The target is PyrR, a bacterial protein that acts both as a transcriptional regulator of the pyr operon and as a uracil phosphoribosyltransferase. The site lies mainly on strands and loops toward its C-terminal end, together with a helical stretch near its N-terminus.

Target sequence: MLVCSMANYLNHHLKTQNRDDVLMVGIQTGGVWVAERLHALLKLPKPLGQLNIAFYRDDFSRIGLHPHVKPSSLPLEVENHHIILVDDVLHTGRTVRAALNEIFDYGRPASVTLAVLIERNGRELPIQPNIIGCSLCVEPGKHIKLCGPESLSLEIRTLHE

The binder is a nanobody of 124 residues, which starts as: EVQLVESGGGLVQPGGSLRLSCAASGFTISSDDMSWVRQAPGKGLEWIGRIFKFGRIYYNPSLKSLVTISRDNSKNTLYLQMNSLRAEDTATYYCAKYTLEADDSGILEPKIYWGQGTTVTVSS

Here is the predicted structure of the unmutated complex.
Amino acid sequence: MLVCSMANYLNHHLKTQNRDDVLMVGIQTGGVWVAERLHALLKLPKPLGQLNIAFYRDDFSRIGLHPHVKPSSLPLEVENHHIILVDDVLHTGRTVRAALNEIFDYGRPASVTLAVLIERNGRELPIQPNIIGCSLCVEPGKHIKLCGPESLSLEIRTLHE
Amino acid sequence: EVQLVESGGGLVQPGGSLRLSCAASGFTISSDDMSWVRQAPGKGLEWIGRIFKFGRIYYNPSLKSLVTISRDNSKNTLYLQMNSLRAEDTATYYCAKYTLEADDSGILEPKIYWGQGTTVTVSS
Repeated sequence: MLVCSMANYLNHHLKTQNRDDVLMVGIQTGGVWVAERLHALLKLPKPLGQLNIAFYRDDFSRIGLHPHVKPSSLPLEVENHHIILVDDVLHTGRTVRAALNEIFDYGRPASVTLAVLIERNGRELPIQPNIIGCSLCVEPGKHIKLCGPESLSLEIRTLHE
Repeated sequence: EVQLVESGGGLVQPGGSLRLSCAASGFTISSDDMSWVRQAPGKGLEWIGRIFKFGRIYYNPSLKSLVTISRDNSKNTLYLQMNSLRAEDTATYYCAKYTLEADDSGILEPKIYWGQGTTVTVSS
């Protein structure tokens, strides 16, 4: 339901664009699930890109990878492309800021359009989405979780649950 | 008891303007996403635009130059300004509240609350 309405908004936005110049990028993990559905609905010719905003303490010492290493599906396609950056929940804006940093490290896109399934209260940065599935206020002590990947559902959970 | 009551419809000449109102009760209009939708006689529903809780407004691109959505929080009222009206804009106009409500398990389910509609006729 929400994803279909987002695809409709994006389809109208893209109607005058050359879709060969459009790259959709999902932020791991829930953002990629949303982006997969949008990508299929919009029938975009370029493959879906992914961003790992990897802030794991999960070291990677065995394989030597830096926490900020992006998936290889991005590097050469960023320059002068119109990026549709997709996330599941926009909260403080910090994840989006990190994603923008990563995108610009690999090239200079022509534009970045932010699409989020849920815009919630609690923004801490001057970051505003362009495409929104739904807006929601979340009570203190609770959070929104997108569950998937096979079937997407949204849950309100207590932090101490 | 969410209630939405549209008003301001009527007969207008081509090229004219109208402002429709949607008075809300049972909730605060700025606390939810709100939409305007229309249905021409014998046609399906056509989405006009949506004002999101945090103020973002998205319009149907085919109508963007003709319509403006606004709200007045002190009157708990949503507005649709329409300009340069044409015969094809003849329709019943509805406002709607879209929200996600949690069930007992915490799963968010979509709910849509509709007004009764107000009819606009554009005729020369």

Every structure and every effect on binding described here comes from computation, with nothing measured in an experiment. Residues are numbered sequentially along each chain, not by an antibody scheme. Each candidate is a mutant of the parent, meaning the best binder design so far.

Ser31, in the binder's CDR1, has no steady contact with the target. Which label fits Ser31→Asn for predicted binding: beneficial, detrimental or neutral?

Neutral. Asparagine makes no lasting contact either, so this exchange of small polar residues probably goes unfelt at the interface. The parent stays.

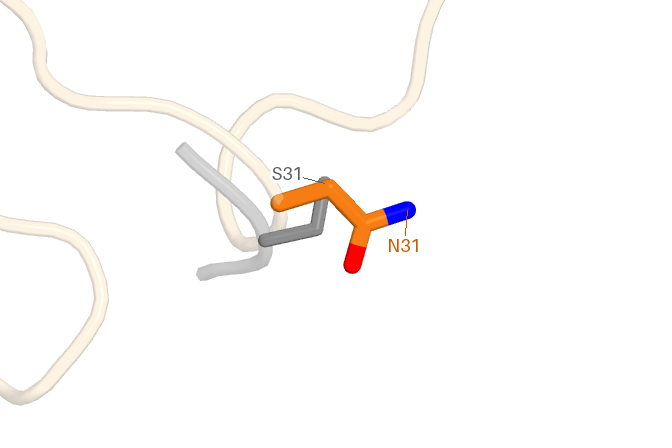
Ser31→Asn, with the old side chain in gray and the new in orange; target residues, blue in close-ups, are too distant to appear here. Here and below, any dashes link polar atoms that lie close in one sampled model; only those that persist from model to model count as bonds in the text.

Ile107 in CDR3 rests against the target's Glu155. Should we expect Ile107→Val to boost binding?

No, expect no real change. Valine only grazes target Leu154 and Glu155, which suggests that the packing supplied by isoleucine's extra carbon is worth little. Ile107 is kept.

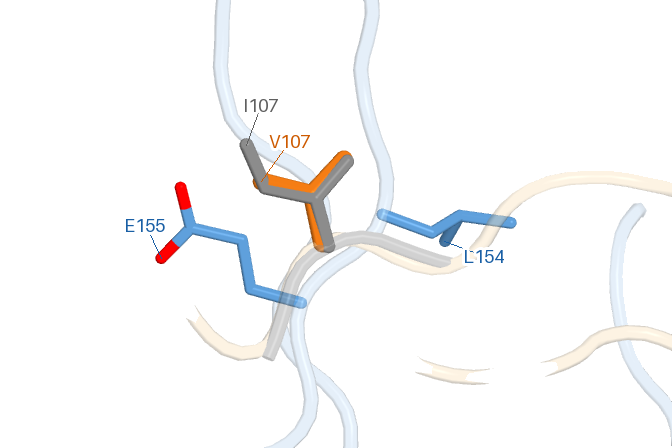
Ile107→Val beside target Leu154 and Glu155.

Leu108 in CDR3 forms a backbone-to-backbone hydrogen bond with target Leu154 and nestles against Leu154 and Ile156. What happens to predicted binding with Leu108→Phe?

It gets much weaker, and the parent stands. The candidate cannot be placed reliably on the target, so its contacts are unknown. A broad, rigid ring may fit poorly among the aliphatic side chains that accommodate leucine.

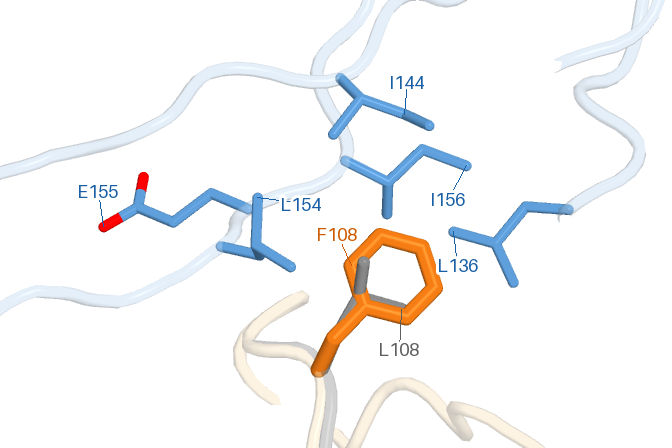
Leu108→Phe among target Leu136, Ile144, Leu154 and Ile156.

In CDR2, Phe54 lies against target Glu119, Arg120, Asn121, Ser135 and Cys137, while Tyr58 meets target Tyr9 and Ile131. Would dropping Phe54→Ile/Tyr58→Ser from the panel mean missing a better binder?

No, drop it; predicted binding falls sharply. No dependable model of the complex emerges. Removing both aromatic rings plausibly costs much packing surface, though the blame cannot be divided between the mutations.

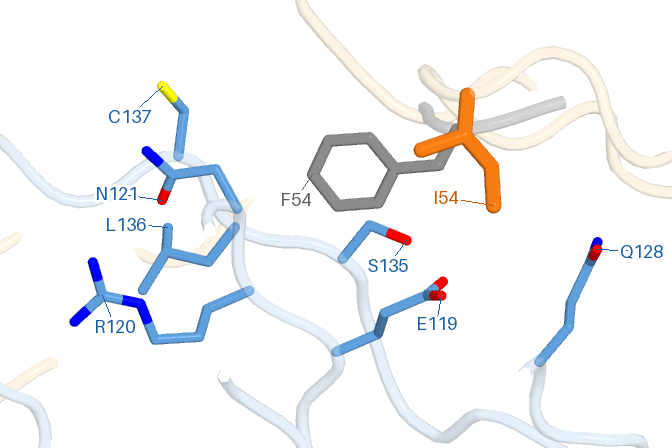
Phe54→Ile with nearby target residues, including Glu119, Arg120, Asn121, Ser135 and Cys137.

Leu100 in CDR3 touches the target's Cys134. Compared with the parent, does the Leu100→Gln candidate have improved predicted binding?

No, it declines steeply, and leucine stays. How this candidate would sit is uncertain. The target surface around the position is largely hydrophobic, so glutamine's amide might have to shed water without finding hydrogen-bond partners.

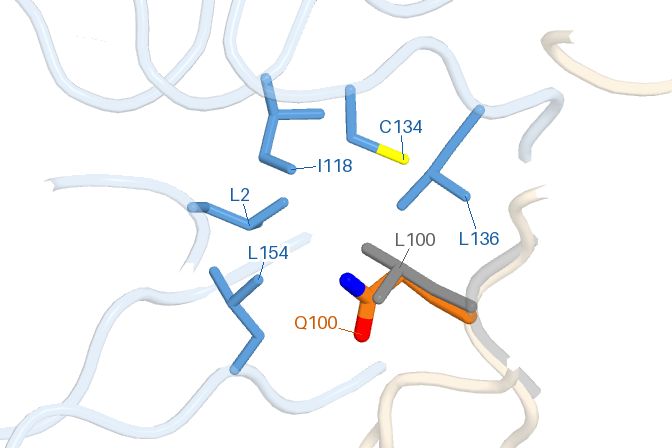
Leu100→Gln near target Leu2, Ile118, Cys134, Leu136 and Leu154.

The binder's Leu108 still lies against target Leu154 and Ile156, its backbone bonded to that of Leu154. Is Leu108→Ile predicted to be beneficial, detrimental or neutral?

Strongly detrimental, so it is discarded. There is no trustworthy bound arrangement to inspect. Isoleucine matches leucine in size and is similarly hydrophobic, but branches closer to the backbone. Together with the phenylalanine result, this suggests that shape matters here as well as greasiness.

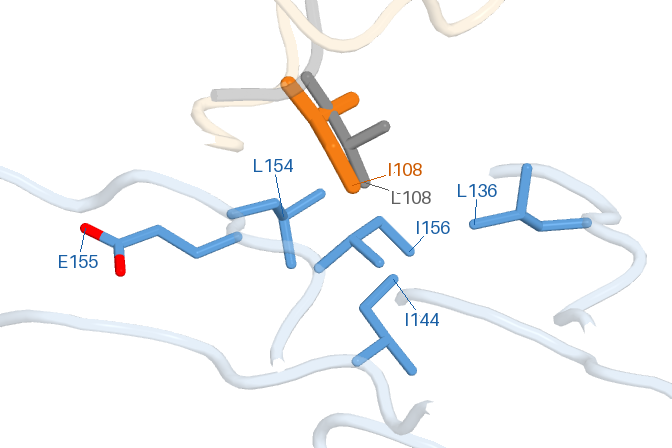
Leu108→Ile among target Leu136, Ile144, Leu154 and Ile156.

The binder's Tyr58 contacts target Tyr9 and Ile131, and its Leu108 contacts target Leu154 and Ile156. Is a boost in binding likely from Tyr58→Phe/Leu108→Phe?

No, expect a decline, which leaves the parent in place. The binding geometry is again unresolved. Phenylalanine at 108 is harmful alone and is the likely culprit. The pair fares less badly than that single mutation, but no contacts are available to explain why.

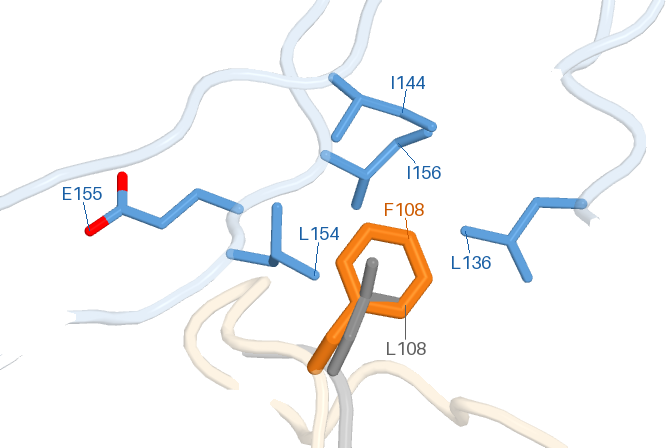
The Leu108→Phe mutation of this pair, with target Leu136, Ile144, Leu154 and Ile156.

Arg56 in CDR2 leans on target Ile132, whereas Glu109 in CDR3 has no stable partner on the target. What happens to predicted binding if we go with Arg56→Thr/Glu109→Thr?

It improves, and this candidate becomes the parent. Thr56 keeps the contact with target Ile132, and Thr109 remains unengaged. A compact threonine may provide that packing with less loss of flexibility than a long arginine. However, the pair also removes two charges, and neither mutation is tested alone, so neither can take the credit.

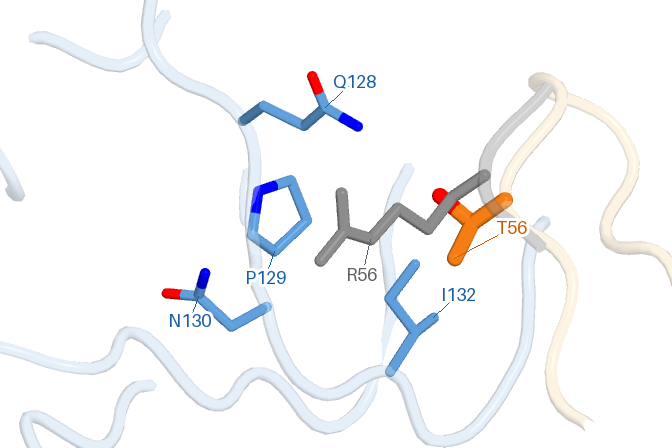
Arg56→Thr beside target Gln128, Pro129, Asn130 and Ile132.

Phe52 in CDR2 sits against target Ile132, and Ile107 in CDR3 against target Glu155. If we leave Phe52→Trp/Ile107→His out of the panel, do we miss a better binder?

No, leave it out; binding is predicted to be far weaker. The candidate finds no convincing placement. Tryptophan may be too bulky for the space beside target Ile132, although histidine could share the responsibility.

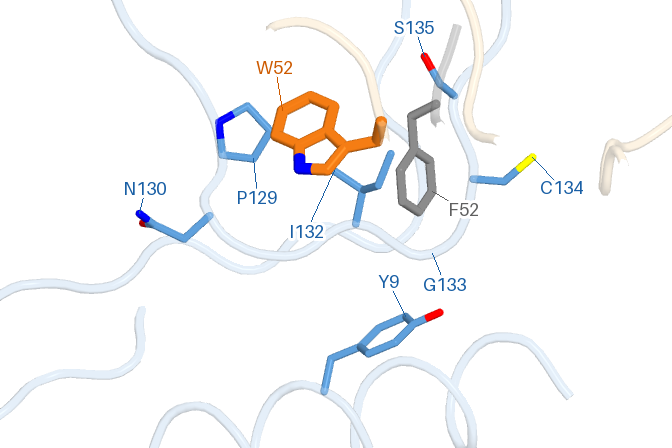
Phe52→Trp with surrounding target residues, including Tyr9, Ile132, Gly133 and Cys134.

The binder's Leu100 has target Cys134 as its packing partner. Does the Leu100→Tyr version improve on the parent's predicted binding?

No, binding is predicted to decline, and leucine is retained. Tyrosine reaches target Leu2, Leu136 and Leu154 as well as Cys134, so the contacts alone do not explain the loss. As with glutamine, a polar group may be unwelcome in this hydrophobic patch, and the ring may also crowd it.

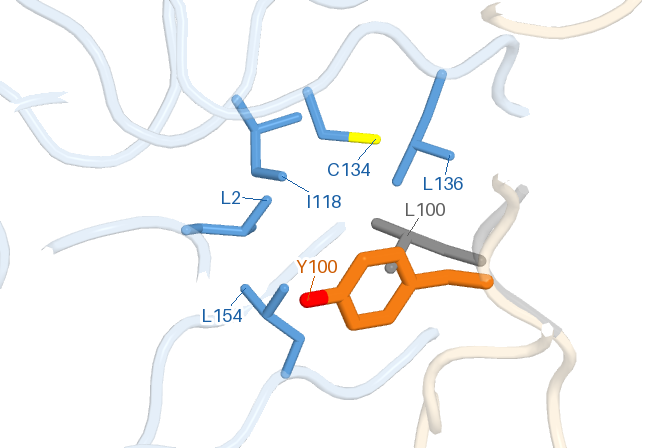
Leu100→Tyr near target Leu2, Ile118, Cys134, Leu136 and Leu154.

Arg50 in CDR2 hydrogen-bonds to the backbone of target Gly133 in the starting design, but in the current parent it only brushes target Tyr9, Gly133 and Cys134. How should we label the predicted effect of Arg50→Tyr: beneficial, detrimental or neutral?

Severely detrimental, and arginine stays. The modelled complex is too uncertain to yield contacts. Perhaps a flexible arginine fits where a stiff ring cannot, or helps support the binder's own loops. Light contact does not guarantee that a position is free to change.

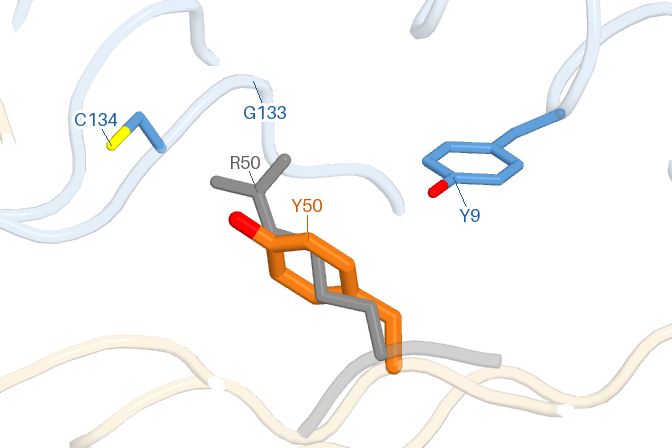
Arg50→Tyr facing target Tyr9, Gly133 and Cys134.

Asp32 in CDR1 makes no persistent contact with the target. Should we expect stronger binding from Asp32→Tyr?

Yes, a boost is predicted, and the mutation joins the parent. Tyrosine has no steady target contact either, so direct contacts offer no explanation. The effect may be indirect, through loop shape or the removal of a negative charge.

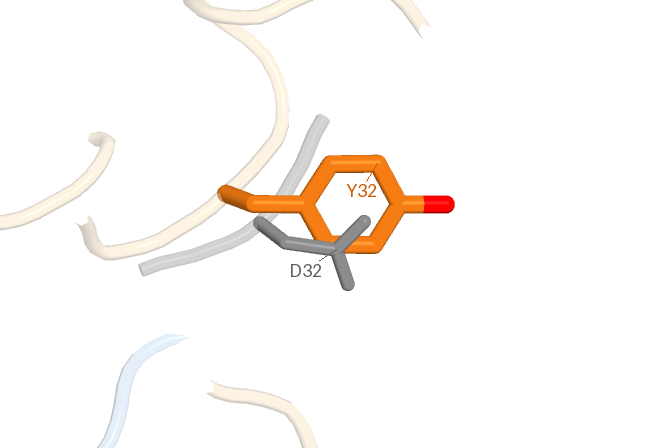
Asp32→Tyr, with no target residue close enough to be drawn.

Gly106 in CDR3 shares a backbone hydrogen bond with target Ile156, while its neighbour Ile107 now just skims target Leu154 and Glu155. What becomes of predicted binding with Gly106→Phe/Ile107→His?

It gets weaker, so neither mutation is kept. Phe106 preserves the backbone bond and lies against target Glu155 and Ile156, and His107 also meets Glu155. Elsewhere, however, a hydrogen bond that the parent now makes from Thr56 to target Gln128 disappears. Added bulk in CDR3 may shift the binder at the expense of CDR2.

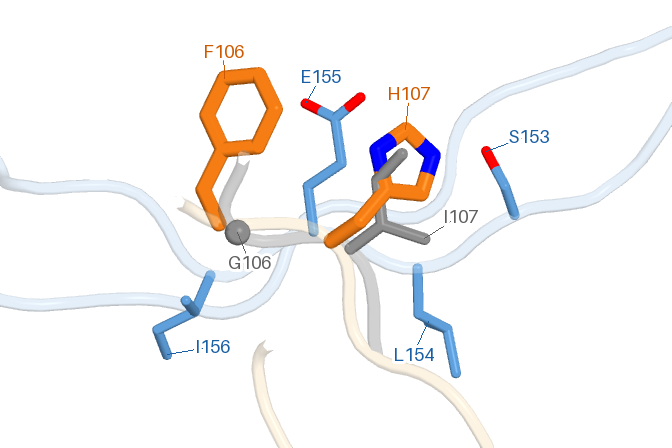
Gly106→Phe/Ile107→His alongside target Ser153, Leu154, Glu155 and Ile156.

In this parent, Tyr58 of CDR2 rests on the target's Tyr9. Would passing over Tyr58→Leu cost us a better binder?

No, it is predicted to bind about the same, and tyrosine remains. Leucine also contacts target Tyr9, which suggests that a sizeable hydrophobic side chain can do this job without being aromatic.

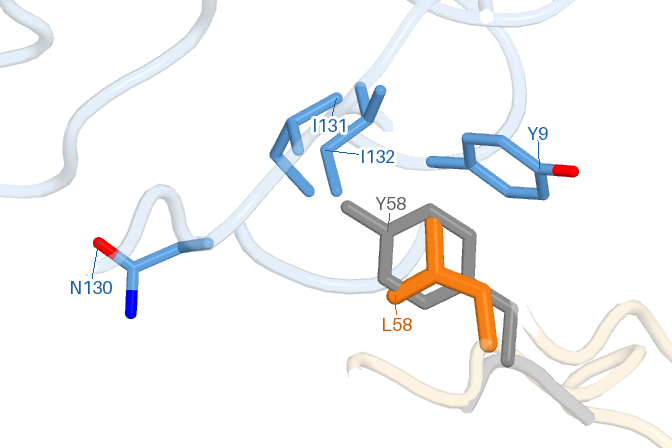
Tyr58→Leu with target Tyr9, Asn130, Ile131 and Ile132.

Lys53 in CDR2 lies against the target's Cys137. Set beside the parent, does the Lys53→Thr candidate show improved binding?

Yes, predicted binding improves, making this the new parent. Threonine touches target Ser135 and Cys137 only lightly, while the binder's adjacent Phe54 regains the contact with Cys137 seen in the starting design. The shorter side chain may give that ring room to settle.

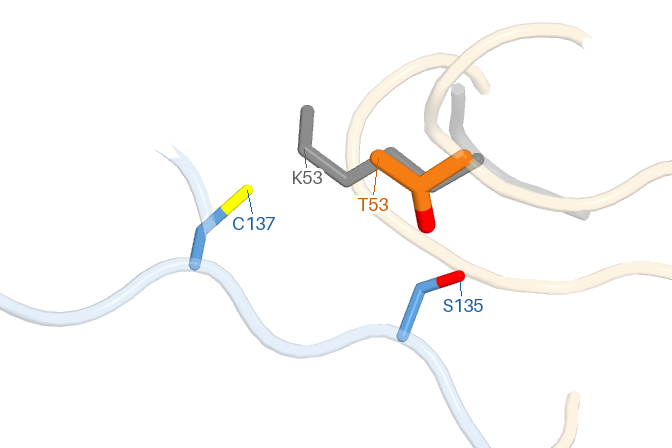
Lys53→Thr next to target Ser135 and Cys137.

The binder's Thr53 grazes target Ser135 and Cys137. Its Tyr58 now presses against target Tyr9 and Ile131 and hydrogen-bonds to the backbone of Asn130 and Ile131. For predicted binding, is Thr53→Tyr/Tyr58→Thr beneficial, detrimental or neutral?

Detrimental by a wide margin, so the parent holds. Tyr53 meets target Ser135 and Leu136, but Thr58 keeps only a faint contact with target Tyr9. Elsewhere in the binder, Arg50 gains a hydrogen bond to the backbone of target Gly133, and Leu100 reaches target Leu136. Against that, Phe54 loses target Cys137, and Thr56 loses both target Gln128 and Ile132. Bulk at 53 and a short side chain at 58 may together unseat CDR2, though their effects cannot be separated.

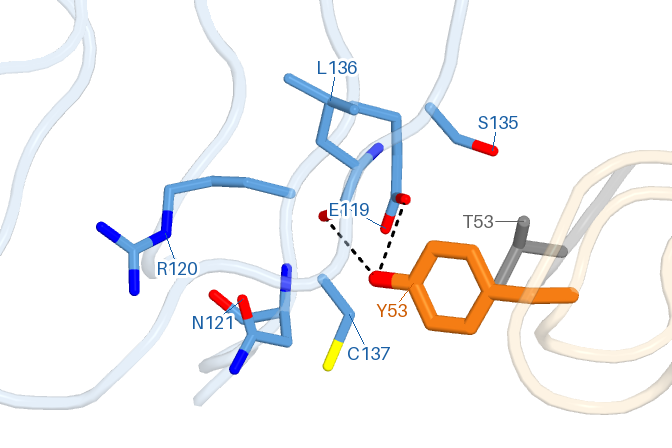
Thr53→Tyr with target Glu119, Arg120, Asn121, Ser135, Leu136 and Cys137.

The binder's Gly106 holds target Ile156 through a hydrogen bond between their backbones. Should we expect Gly106→Asn to boost binding?

No, expect it to stay about level, and glycine is kept. Asparagine retains the bond and adds packing against target Ile156 without evident benefit. The useful part of this position is probably its backbone.

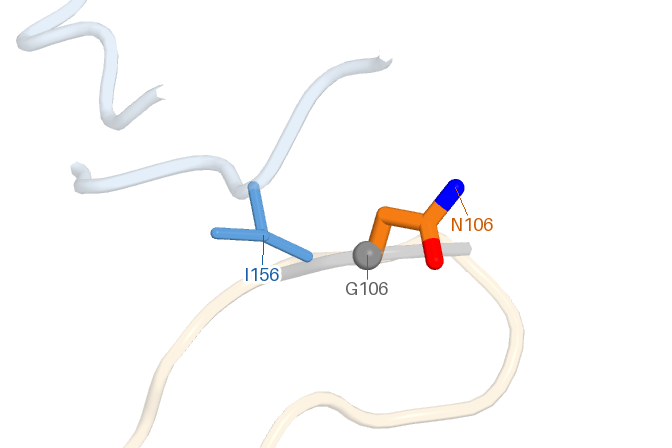
Gly106→Asn beside target Ile156.

The best design overall carries Asp32→Tyr/Lys53→Thr/Arg56→Thr/Glu109→Thr. It is predicted to bind far better than the starting nanobody, and its interface is modelled with confidence.

Final sequence: EVQLVESGGGLVQPGGSLRLSCAASGFTISSYDMSWVRQAPGKGLEWIGRIFTFGTIYYNPSLKSLVTISRDNSKNTLYLQMNSLRAEDTATYYCAKYTLEADDSGILTPKIYWGQGTTVTVSS

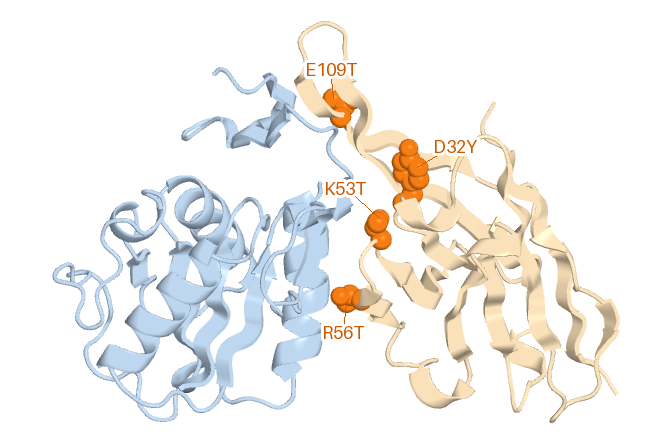
The whole final complex, with the target in pale blue, the binder in pale orange and the side chains that differ from the start as orange spheres.

The predictions favor a binder that combines hydrogen bonds to this target's backbone with closely fitted hydrophobic packing. In CDR3, Gly106 and Leu108 bond to the backbone of target Ile156 and Leu154, respectively. Leucine is preferred at 108 over phenylalanine or isoleucine, and at 100 over glutamine or tyrosine. Several untested binder residues also contribute contacts: Asp33 hydrogen-bonds to target Ser135, Tyr98 meets target Leu2 and Cys134, and the framework's Trp47 and Pro61 rest on target Tyr9 and His12.

In CDR2, the favored arrangement keeps Phe52 against target Ile132 and Phe54 across target Glu119 to Asn121, Ser135 and Cys137, although neither phenylalanine is varied alone. It has arginine at 50, a small threonine at 53, and another at 56 that hydrogen-bonds to target Gln128. Position 58 appears to need enough bulk to reach target Tyr9, which tyrosine or leucine supplies. Away from the direct contacts, tyrosine is favored over aspartate at 32.

The predictions argue against tyrosine at 50 and against the tested pairs that enlarge 52, 53 or 106 or shrink 58 to serine or threonine. Extra contacts alone are a poor guide here: a side chain that touches more of the target can still leave predicted binding unchanged or weaker.